Mutating a nanobody against bacterial ribosomal protein uL23

The target was uL23, a protein of the large subunit of the bacterial ribosome.

Target sequence: MKIIYDVIKRPLFTEKGMDIKERENKILIEVNPDSNKHEIRKAVEEIFKVKVAKVATINEKGKIKRFGRSVGRTSDRKKAIITLKKGEKLDFIET

Starting nanobody sequence: QVQLVESGGALVQPGGSLRLSCAASGFPIYYATMRWYRQAPGKEREWVAGINIFLDETKYEDSVKGRFTISRDDARNTVYLQMNSLKPEDTAVYYCAKNVPIGPGGYYYYWGQGTQVTVSS

The predicted pose of the binder on its target:
């Protein structure tokens, strides 16, 4: 079993921070590609101390890119859409 | 086990600057909402600033906006409070805190030991 801090990598839609309050029941995150929905749910619930209603995962294949005169493939990514249970909130800084 | 250790408090003259540090252990600060509070003698502890890297959020109490800057170093698991243009009214013990929700309207606070900031000529 992975330790919970190896599961959640980064948020994907929090660049516009203000909109998180308006979408408080859903968040989009990048996760460890080797993690499954159960591991993702557990990590979110333990790290953020919230109850999760649903986890949906999205696997994205790496893109082919040129690196100077060579061609390579970027790493695969895994995303998760987390739906929080009604009334659950992330710990925003309200004052 | 969660631990927070503040440092950097000192005696400074009005108009001076200080940088406070809060070294955290037992959890990665990347996911946490980390807050600075202060408590002047005979007064209630008051919120000063907060930061959450994962949520891309920073906020300041009105009286310190433009003078204080909260930041962090994830590699050192440390939060900073840069305090500029210090005033005698900023004299207080400064505390680093991590809040954990424990139900509707309730929070448990992990506190450090505090670091004394004194602004006096």
């Amino acid at each position: 079993m992975k330790i919970i801090y190896d599961v959640i990598k980064r948020p994907l839609f929090t660049e516009k921070g203000m909109d998180i309050k308006e979408r408080e029941n859903k968040i989009l995150i990048e996760v460890n590609p080797d993690s499954n929905k159960h591991e993702i749910r557990k990590a979110v619930e333990e790290i953020f101390k919230v109850k999760v209603a649903k986890v949906a995962t999205i696997n994205e294949k790496g893109k082919i890119k040129r690196f100077g005169r060579s061609v390579g493939r970027t790493s695969d990514r895994k995303k998760a859409i987390i739906t929080l249970k009604k009334g659950e909130k992330l710990d925003f800084i309200e004052t | 086990q969660v631990q927070l250790v503040e440092s950097g408090g000192a005696l400074v003259q009005p108009g001076g600057s200080l940088r406070l540090s809060c070294a955290a252990s037992g959890f990665p600060i990347y996911y946490a909402t980390m807050r600075w509070y202060r408590q002047a003698p005979g007064k209630e502890r008051e919120w000063v600033a907060g930061i959450n890297i994962f949520l891309d959020e920073t906020k300041y109490e009105d009286s310190v906006k433009g003078r204080f800057t909260i930041s962090r170093d994830d590699a050192r698991n440390t939060v900073y409070l840069q305090m500029n243009s210090l005033k005698p009214e900023d004299t207080a013990v400064y505390y680093c805190a991590k809040n954990v929700p424990i139900g509707p309207g309730g929070y448990y606070y992990y506190w450090g030991q505090g670091t004394q900031v004194t602004v006096s000529s």

Residues are numbered sequentially along each chain, without an antibody numbering scheme. All structures and binding outcomes described here were computed, and none was measured.

In the starting model, the site had two main parts. One was a largely nonpolar patch formed by target Tyr5, Ile8, Arg10, Pro11, Ile47 and Phe48, which received the rings of binder Tyr31 in CDR1 and Phe54 in CDR2. The other was a target loop running from Leu90 to Thr95, which offered the hydrophobic side chains of Leu90, Phe92 and Ile93, the charge of Asp91 and exposed backbone groups. In addition, binder Val100 and Pro101 in CDR3 rested against target Lys49.

Each design was made from, and compared with, the best sequence so far, called the parent sequence. Mutations were carried forward only when the design improved on it.

1. Binder Asn52, a CDR2 residue that lightly contacted target Asp91 and Ile93, was mutated to Asp. The mutation was predicted to destabilize the complex greatly, and the nanobody could no longer be placed reliably. Asp is nearly the same shape as Asn, so the likely cause was its negative charge, brought close to that of target Asp91.

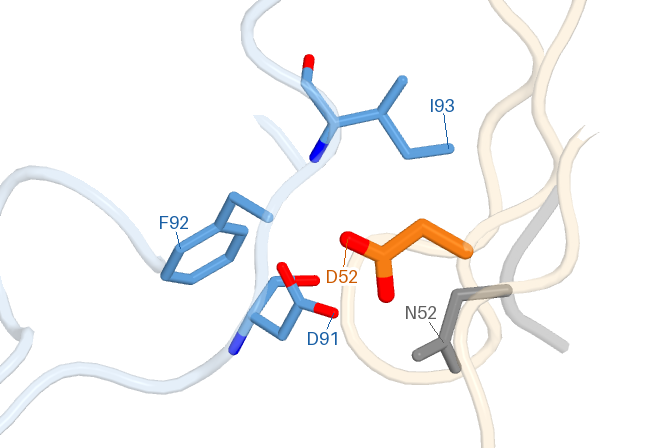
Binder Asn52 (gray) to Asp (orange), overlaid on the parent pose, with target Asp91, Phe92 and Ile93 in blue. Each close-up shows one of several predicted models, with close polar atoms joined by dashes; a bond that most other predictions lack is treated as absent in the text.

2. The mutation Gly50 to Lys altered a binder CDR2 position that just reached target Ile93. A large reduction in affinity was expected. The model gave no dependable arrangement of the two chains. Although Lys might in principle pair with an acidic target residue, there was probably too little room for a long side chain where Gly had none.

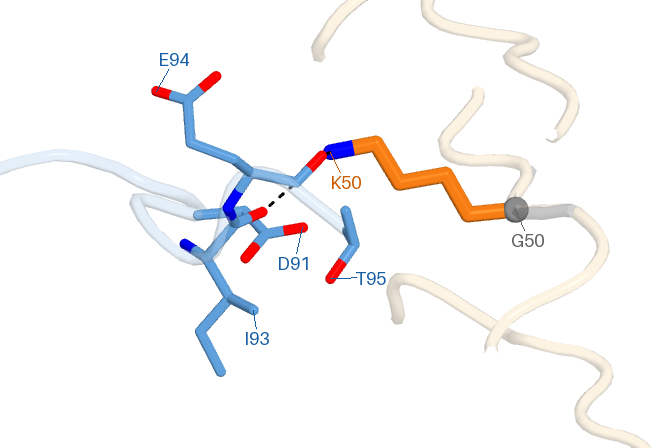
Binder Gly50 to Lys, with target Asp91, Ile93, Glu94 and Thr95.

3. Binder Leu55 in CDR2, which lay against target Leu90 and Phe92, was changed to Tyr. This was predicted to destabilize the complex severely and left the binding geometry uncertain. The hydrophobic contact may have suited a compact aliphatic group better than a longer, rigid ring with a polar hydroxyl.

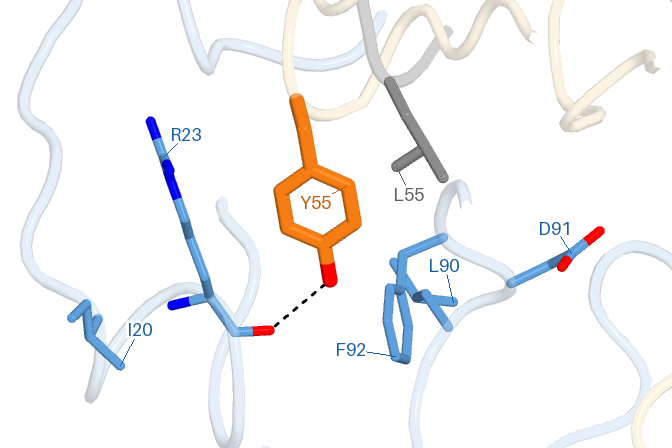
Binder Leu55 to Tyr, with target residues including Leu90, Asp91 and Phe92.

4. Three binder mutations were combined: Ile29 to Val and Tyr30 to Phe in CDR1, and Gly106 to Glu in CDR3. Tyr30 had formed a hydrogen bond to the backbone of target Lys9, while the other two had no consistent contact. The design was expected to reduce affinity, and its placement was unreliable. Phe lacks the hydroxyl of Tyr, and Glu may have restricted a loop that Gly kept flexible, but the effects could not be separated.

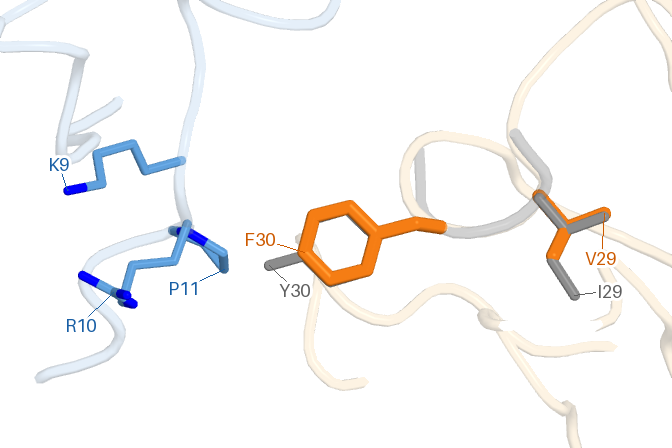
Binder Tyr30 to Phe and Ile29 to Val, with target Lys9, Arg10 and Pro11.

5. The binder received Pro28 to Glu, Tyr31 to Met and Pro101 to Leu. The prolines had contacted target Tyr5 and Lys49, respectively. Tyr31 had nestled among target Tyr5, Ile8, Ile47 and Phe48 and hydrogen-bonded to the Ile8 backbone. The prediction was a much less stable complex, with no well-defined binding mode. Losing the ring was a plausible cause, as was loosening two loops by removing their prolines.

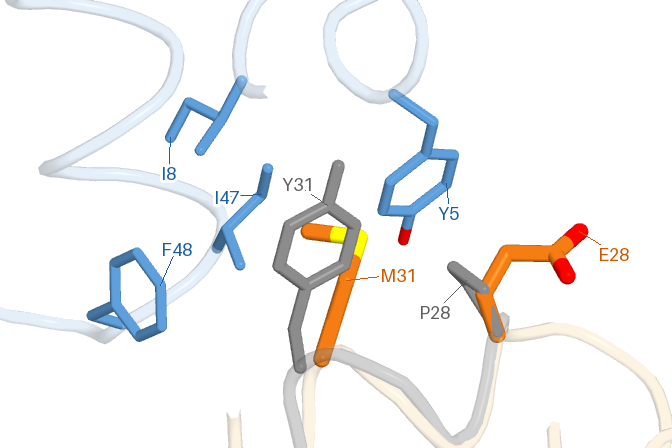
Binder Tyr31 to Met and Pro28 to Glu, overlaid on the parent pose, with target Tyr5, Ile8, Ile47 and Phe48.

6. Binder Ile51 in CDR2, in only marginal contact with target Ile93, was mutated to Leu. Affinity was expected to fall, and no trustworthy model of the complex emerged. So slight a contact did not explain the result. The β-branched Ile may instead have helped to hold CDR2 in shape.

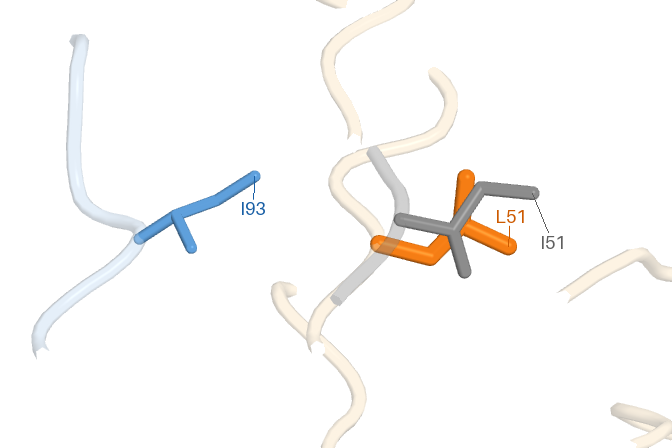
Binder Ile51 to Leu, with target Ile93.

7. The mutation Phe54 to Met replaced the binder ring that sat against target Ile8, Arg10, Pro11 and Phe48. It was predicted to destabilize the complex strongly, and the new contacts could not be assigned. Met is also nonpolar, which suggested that this patch needed the broad, rigid face of a ring as well as hydrophobicity.

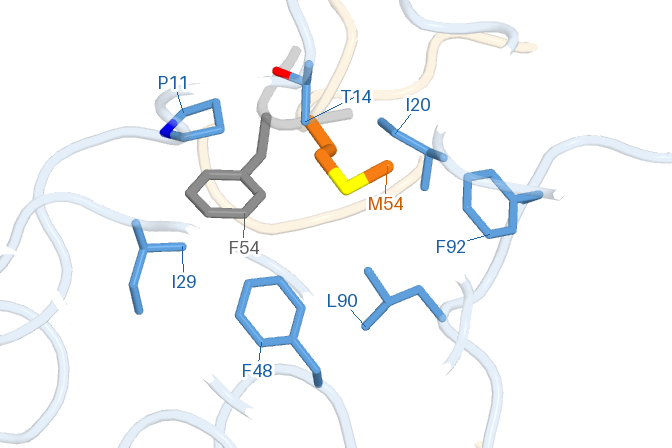
Binder Phe54 to Met, overlaid on the parent pose, with target residues including Pro11, Ile29 and Phe48.

8. Three adjacent binder residues were changed: Phe54 to Ile, Leu55 to Tyr and Asp56 to Thr. Phe54 had covered the patch around target Pro11, Leu55 had met target Leu90 and Phe92, and Asp56 had grazed target Thr14. Expected affinity dropped sharply, and the nanobody found no convincing position. Tyr55 had been unfavorable alone and might have sufficed, so the roles of the other mutations remained unknown.

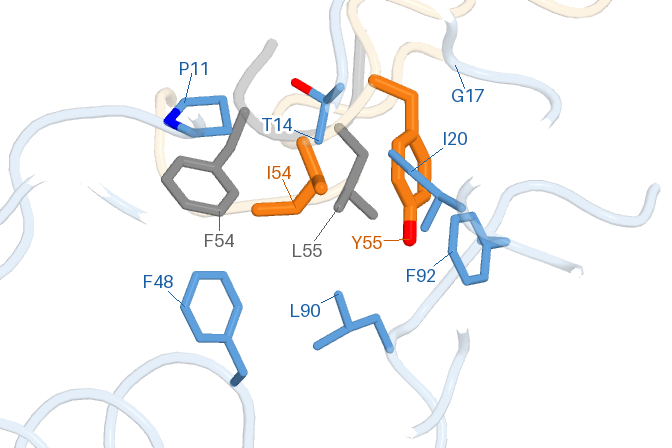
Binder Phe54 to Ile and Leu55 to Tyr, overlaid on the parent pose, with target residues including Pro11, Phe48, Leu90 and Phe92.

9. Binder Arg35 in CDR1, which formed a salt bridge with target Asp91, was mutated to Leu. The mutation was predicted to stabilize the complex, and this design became the parent sequence. Leu35 only brushed target Ile93, but binder Asn52 now settled against that residue and binder Tyr107 against target Glu94. Meanwhile, binder Thr33 lost its hydrogen bond to the target Asp91 backbone, and binder Leu55 and Glu57 lost their packing with target Phe92, with Glu57 now near the like charge of target Asp91. These mixed changes did not readily explain the gain. A smaller, neutral side chain may have accommodated the target loop more easily.

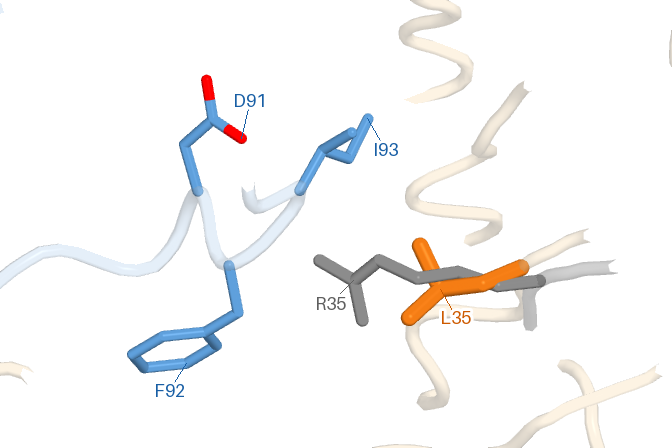
Binder Arg35 to Leu, with target Asp91, Phe92 and Ile93.

10. Binder Leu55 to Tyr was combined with Tyr107 to Phe and Tyr109 to Ser in CDR3. In the new parent sequence, Leu55 skimmed target Pro11, Phe13, Lys21 and Leu90, Tyr107 leaned on target Phe92 and Glu94, and Tyr109 just reached Glu94. The design was predicted to destabilize the complex greatly, and its orientation was unresolved. Tyr55 was again a suspect, although the CDR3 mutations could have contributed.

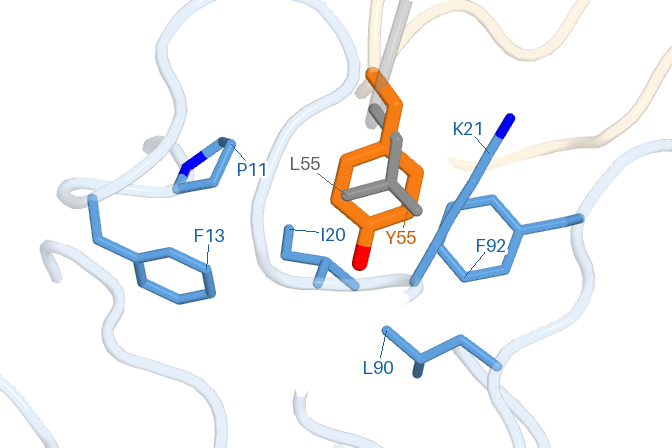
Binder Leu55 to Tyr, with target residues including Pro11, Phe13, Lys21 and Leu90.

11. This design carried binder Phe54 to Ile, Leu55 to Trp and Tyr107 to Trp. Phe54 had contacted target Ile8, Arg10, Pro11, Ile29 and Phe48, and the other two had the contacts just described. The mutations were expected to reduce affinity substantially, and no reliable interface was obtained. Removing one ring while adding two bulky indoles probably spoiled the fit, though no single mutation could be blamed.

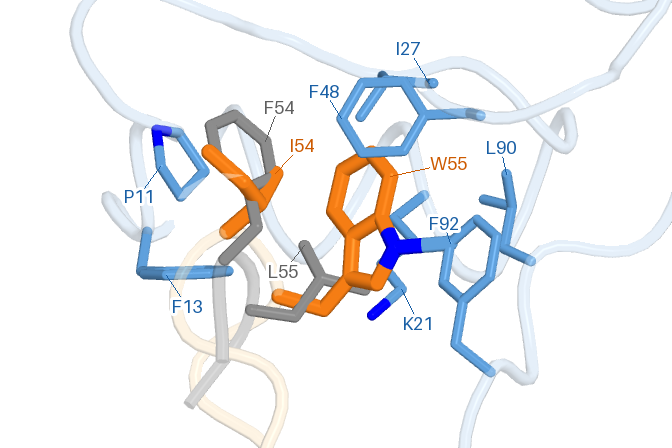
Binder Leu55 to Trp and Phe54 to Ile, with target residues including Pro11, Phe13, Phe48 and Leu90.

12. Binder Ile29 to Val and Tyr30 to Phe were joined by Asn99 to Arg in CDR3. Ile29 had no regular partner, whereas Tyr30 and Asn99 hydrogen-bonded to the backbones of target Lys9 and Phe92, respectively. The design was expected to enhance affinity, and all three mutations were carried forward. Arg99 kept the backbone bond and added a salt bridge to target Asp91. Binder Thr33 now bonded to both the backbone and side chain of that Asp, and binder Leu55 regained target Phe92, while the packing gained in design 9 was lost. Val29 stayed clear of the target, and Phe30 gave up its hydrogen bond. Charge pairing by Arg99 was the likeliest benefit, but this design did not isolate it.

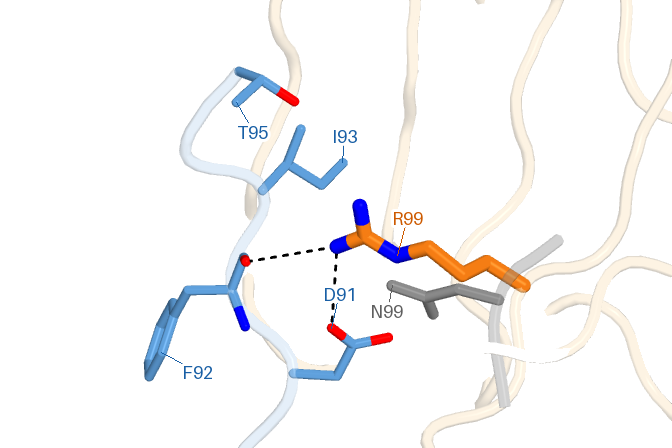
Binder Asn99 to Arg, with target Asp91, Phe92, Ile93 and Thr95.

13. Binder Arg99, which paired with target Asp91 and bonded to the target Phe92 backbone, was changed to Gly. The complex was predicted to be far less stable and could not be modelled with confidence. Loss of the salt bridge was a probable reason, perhaps compounded by greater flexibility in CDR3.

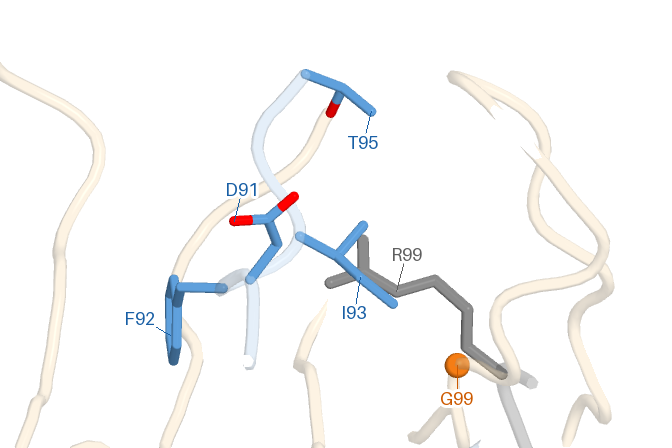
Binder Arg99 to Gly, with target Asp91, Phe92, Ile93 and Thr95.

14. Binder Phe54, still seated against target Ile8, Arg10, Pro11, Ile29 and Phe48, was mutated to Asn. A steep loss of affinity was expected, with no clear binding geometry. A small polar amide was presumably a poor cover for this nonpolar surface. As with Met, the result pointed to a need for the aromatic ring.

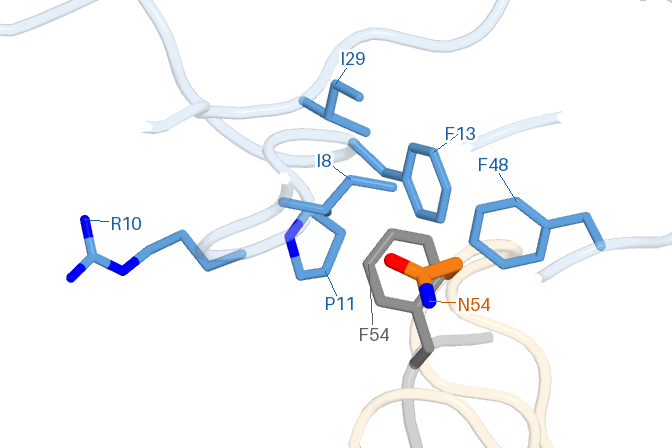
Binder Phe54 to Asn, with target Ile8, Arg10, Pro11, Phe13, Ile29 and Phe48.

15. Binder Phe30, in glancing contact with target Lys9 and Pro11, was returned to Tyr. This was predicted to stabilize the complex, and the design became the parent sequence. The hydrogen bond to the target Lys9 backbone reappeared. Because the two residues differ by only a hydroxyl, that bond was the likely source of the gain, and design 12 had probably improved in spite of Phe30.

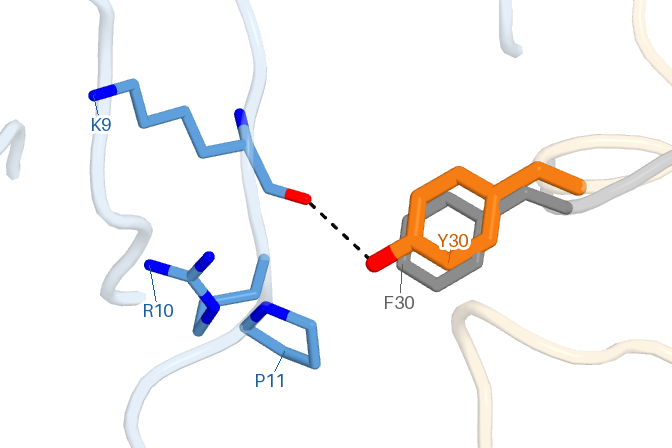
Binder Phe30 to Tyr, with target Lys9, Arg10 and Pro11.

16. The mutation Glu57 to Ile changed a binder CDR2 residue that lay along target Phe92 and Ile93 and hydrogen-bonded to the Ile93 backbone. Predicted affinity was essentially unchanged, and Glu57 was retained. Ile kept the packing without the hydrogen bond. Binder Thr33 and Arg99 also lost their bonds to the target backbone, and binder Tyr107 replaced Pro101 against target Asp91. A better nonpolar match may have offset the lost polar contacts.

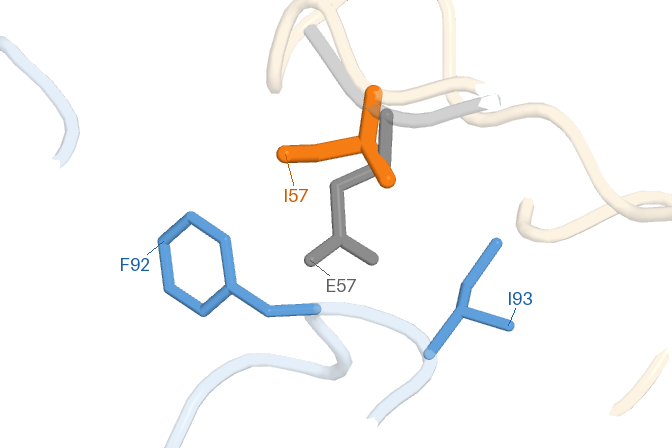
Binder Glu57 to Ile, with target Phe92 and Ile93.

17. Binder Arg99, the partner of target Asp91 and the Phe92 backbone, was mutated to Val. The mutation was predicted to destabilize the complex greatly. Val99 made no lasting contact, and the nanobody shifted. Binder Thr33 and Glu57 lost their hydrogen bonds to target Asp91 and Ile93, although binder Tyr107 gained contact with target Glu94. Together with the Gly result, this suggested that the reach and charge of Arg helped hold the target loop in place.

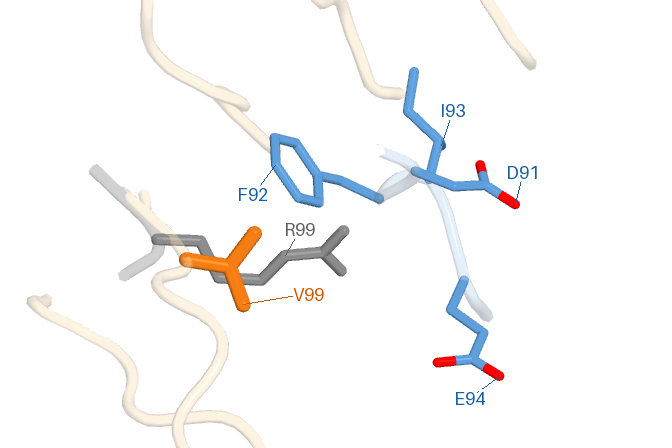
Binder Arg99 to Val, with target Asp91, Phe92, Ile93 and Glu94.

Design 15 was the best overall, differing from the starting nanobody by Ile29 to Val, Arg35 to Leu and Asn99 to Arg. It was predicted to form a much more stable complex than the starting sequence, and its interface was modelled with moderate confidence.

Final nanobody sequence: QVQLVESGGALVQPGGSLRLSCAASGFPVYYATMLWYRQAPGKEREWVAGINIFLDETKYEDSVKGRFTISRDDARNTVYLQMNSLKPEDTAVYYCAKRVPIGPGGYYYYWGQGTQVTVSS

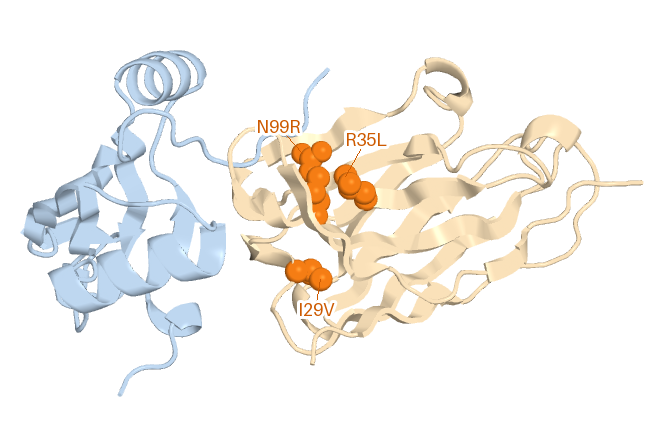
The final complex, with the target in pale blue, the binder in pale orange and the side chains that differ from the start as orange spheres.

The predictions favored a binder that covered the nonpolar patch around target Ile8 and Phe48 with the aromatic rings of Tyr31 and Phe54. The evidence was firmer for Phe54, since Tyr31 was never changed alone. Nearby, binder position 30 was best served by Tyr, whose hydroxyl could reach the target Lys9 backbone.

Along the target loop, they favored binder Arg99 and Thr33 as charged and polar partners for target Asp91, Leu over Arg at binder position 35, and the compact Leu55 beside target Leu90 and Phe92. Binder position 57 accepted either Glu or Ile, and no separate benefit was established for Val29. The binder changes to avoid, according to these models, were a negative charge at 52, a long side chain such as Lys at 50, Leu at 51, loss of the ring at 54, a bulky aromatic at 55, and a short, uncharged replacement for Arg99.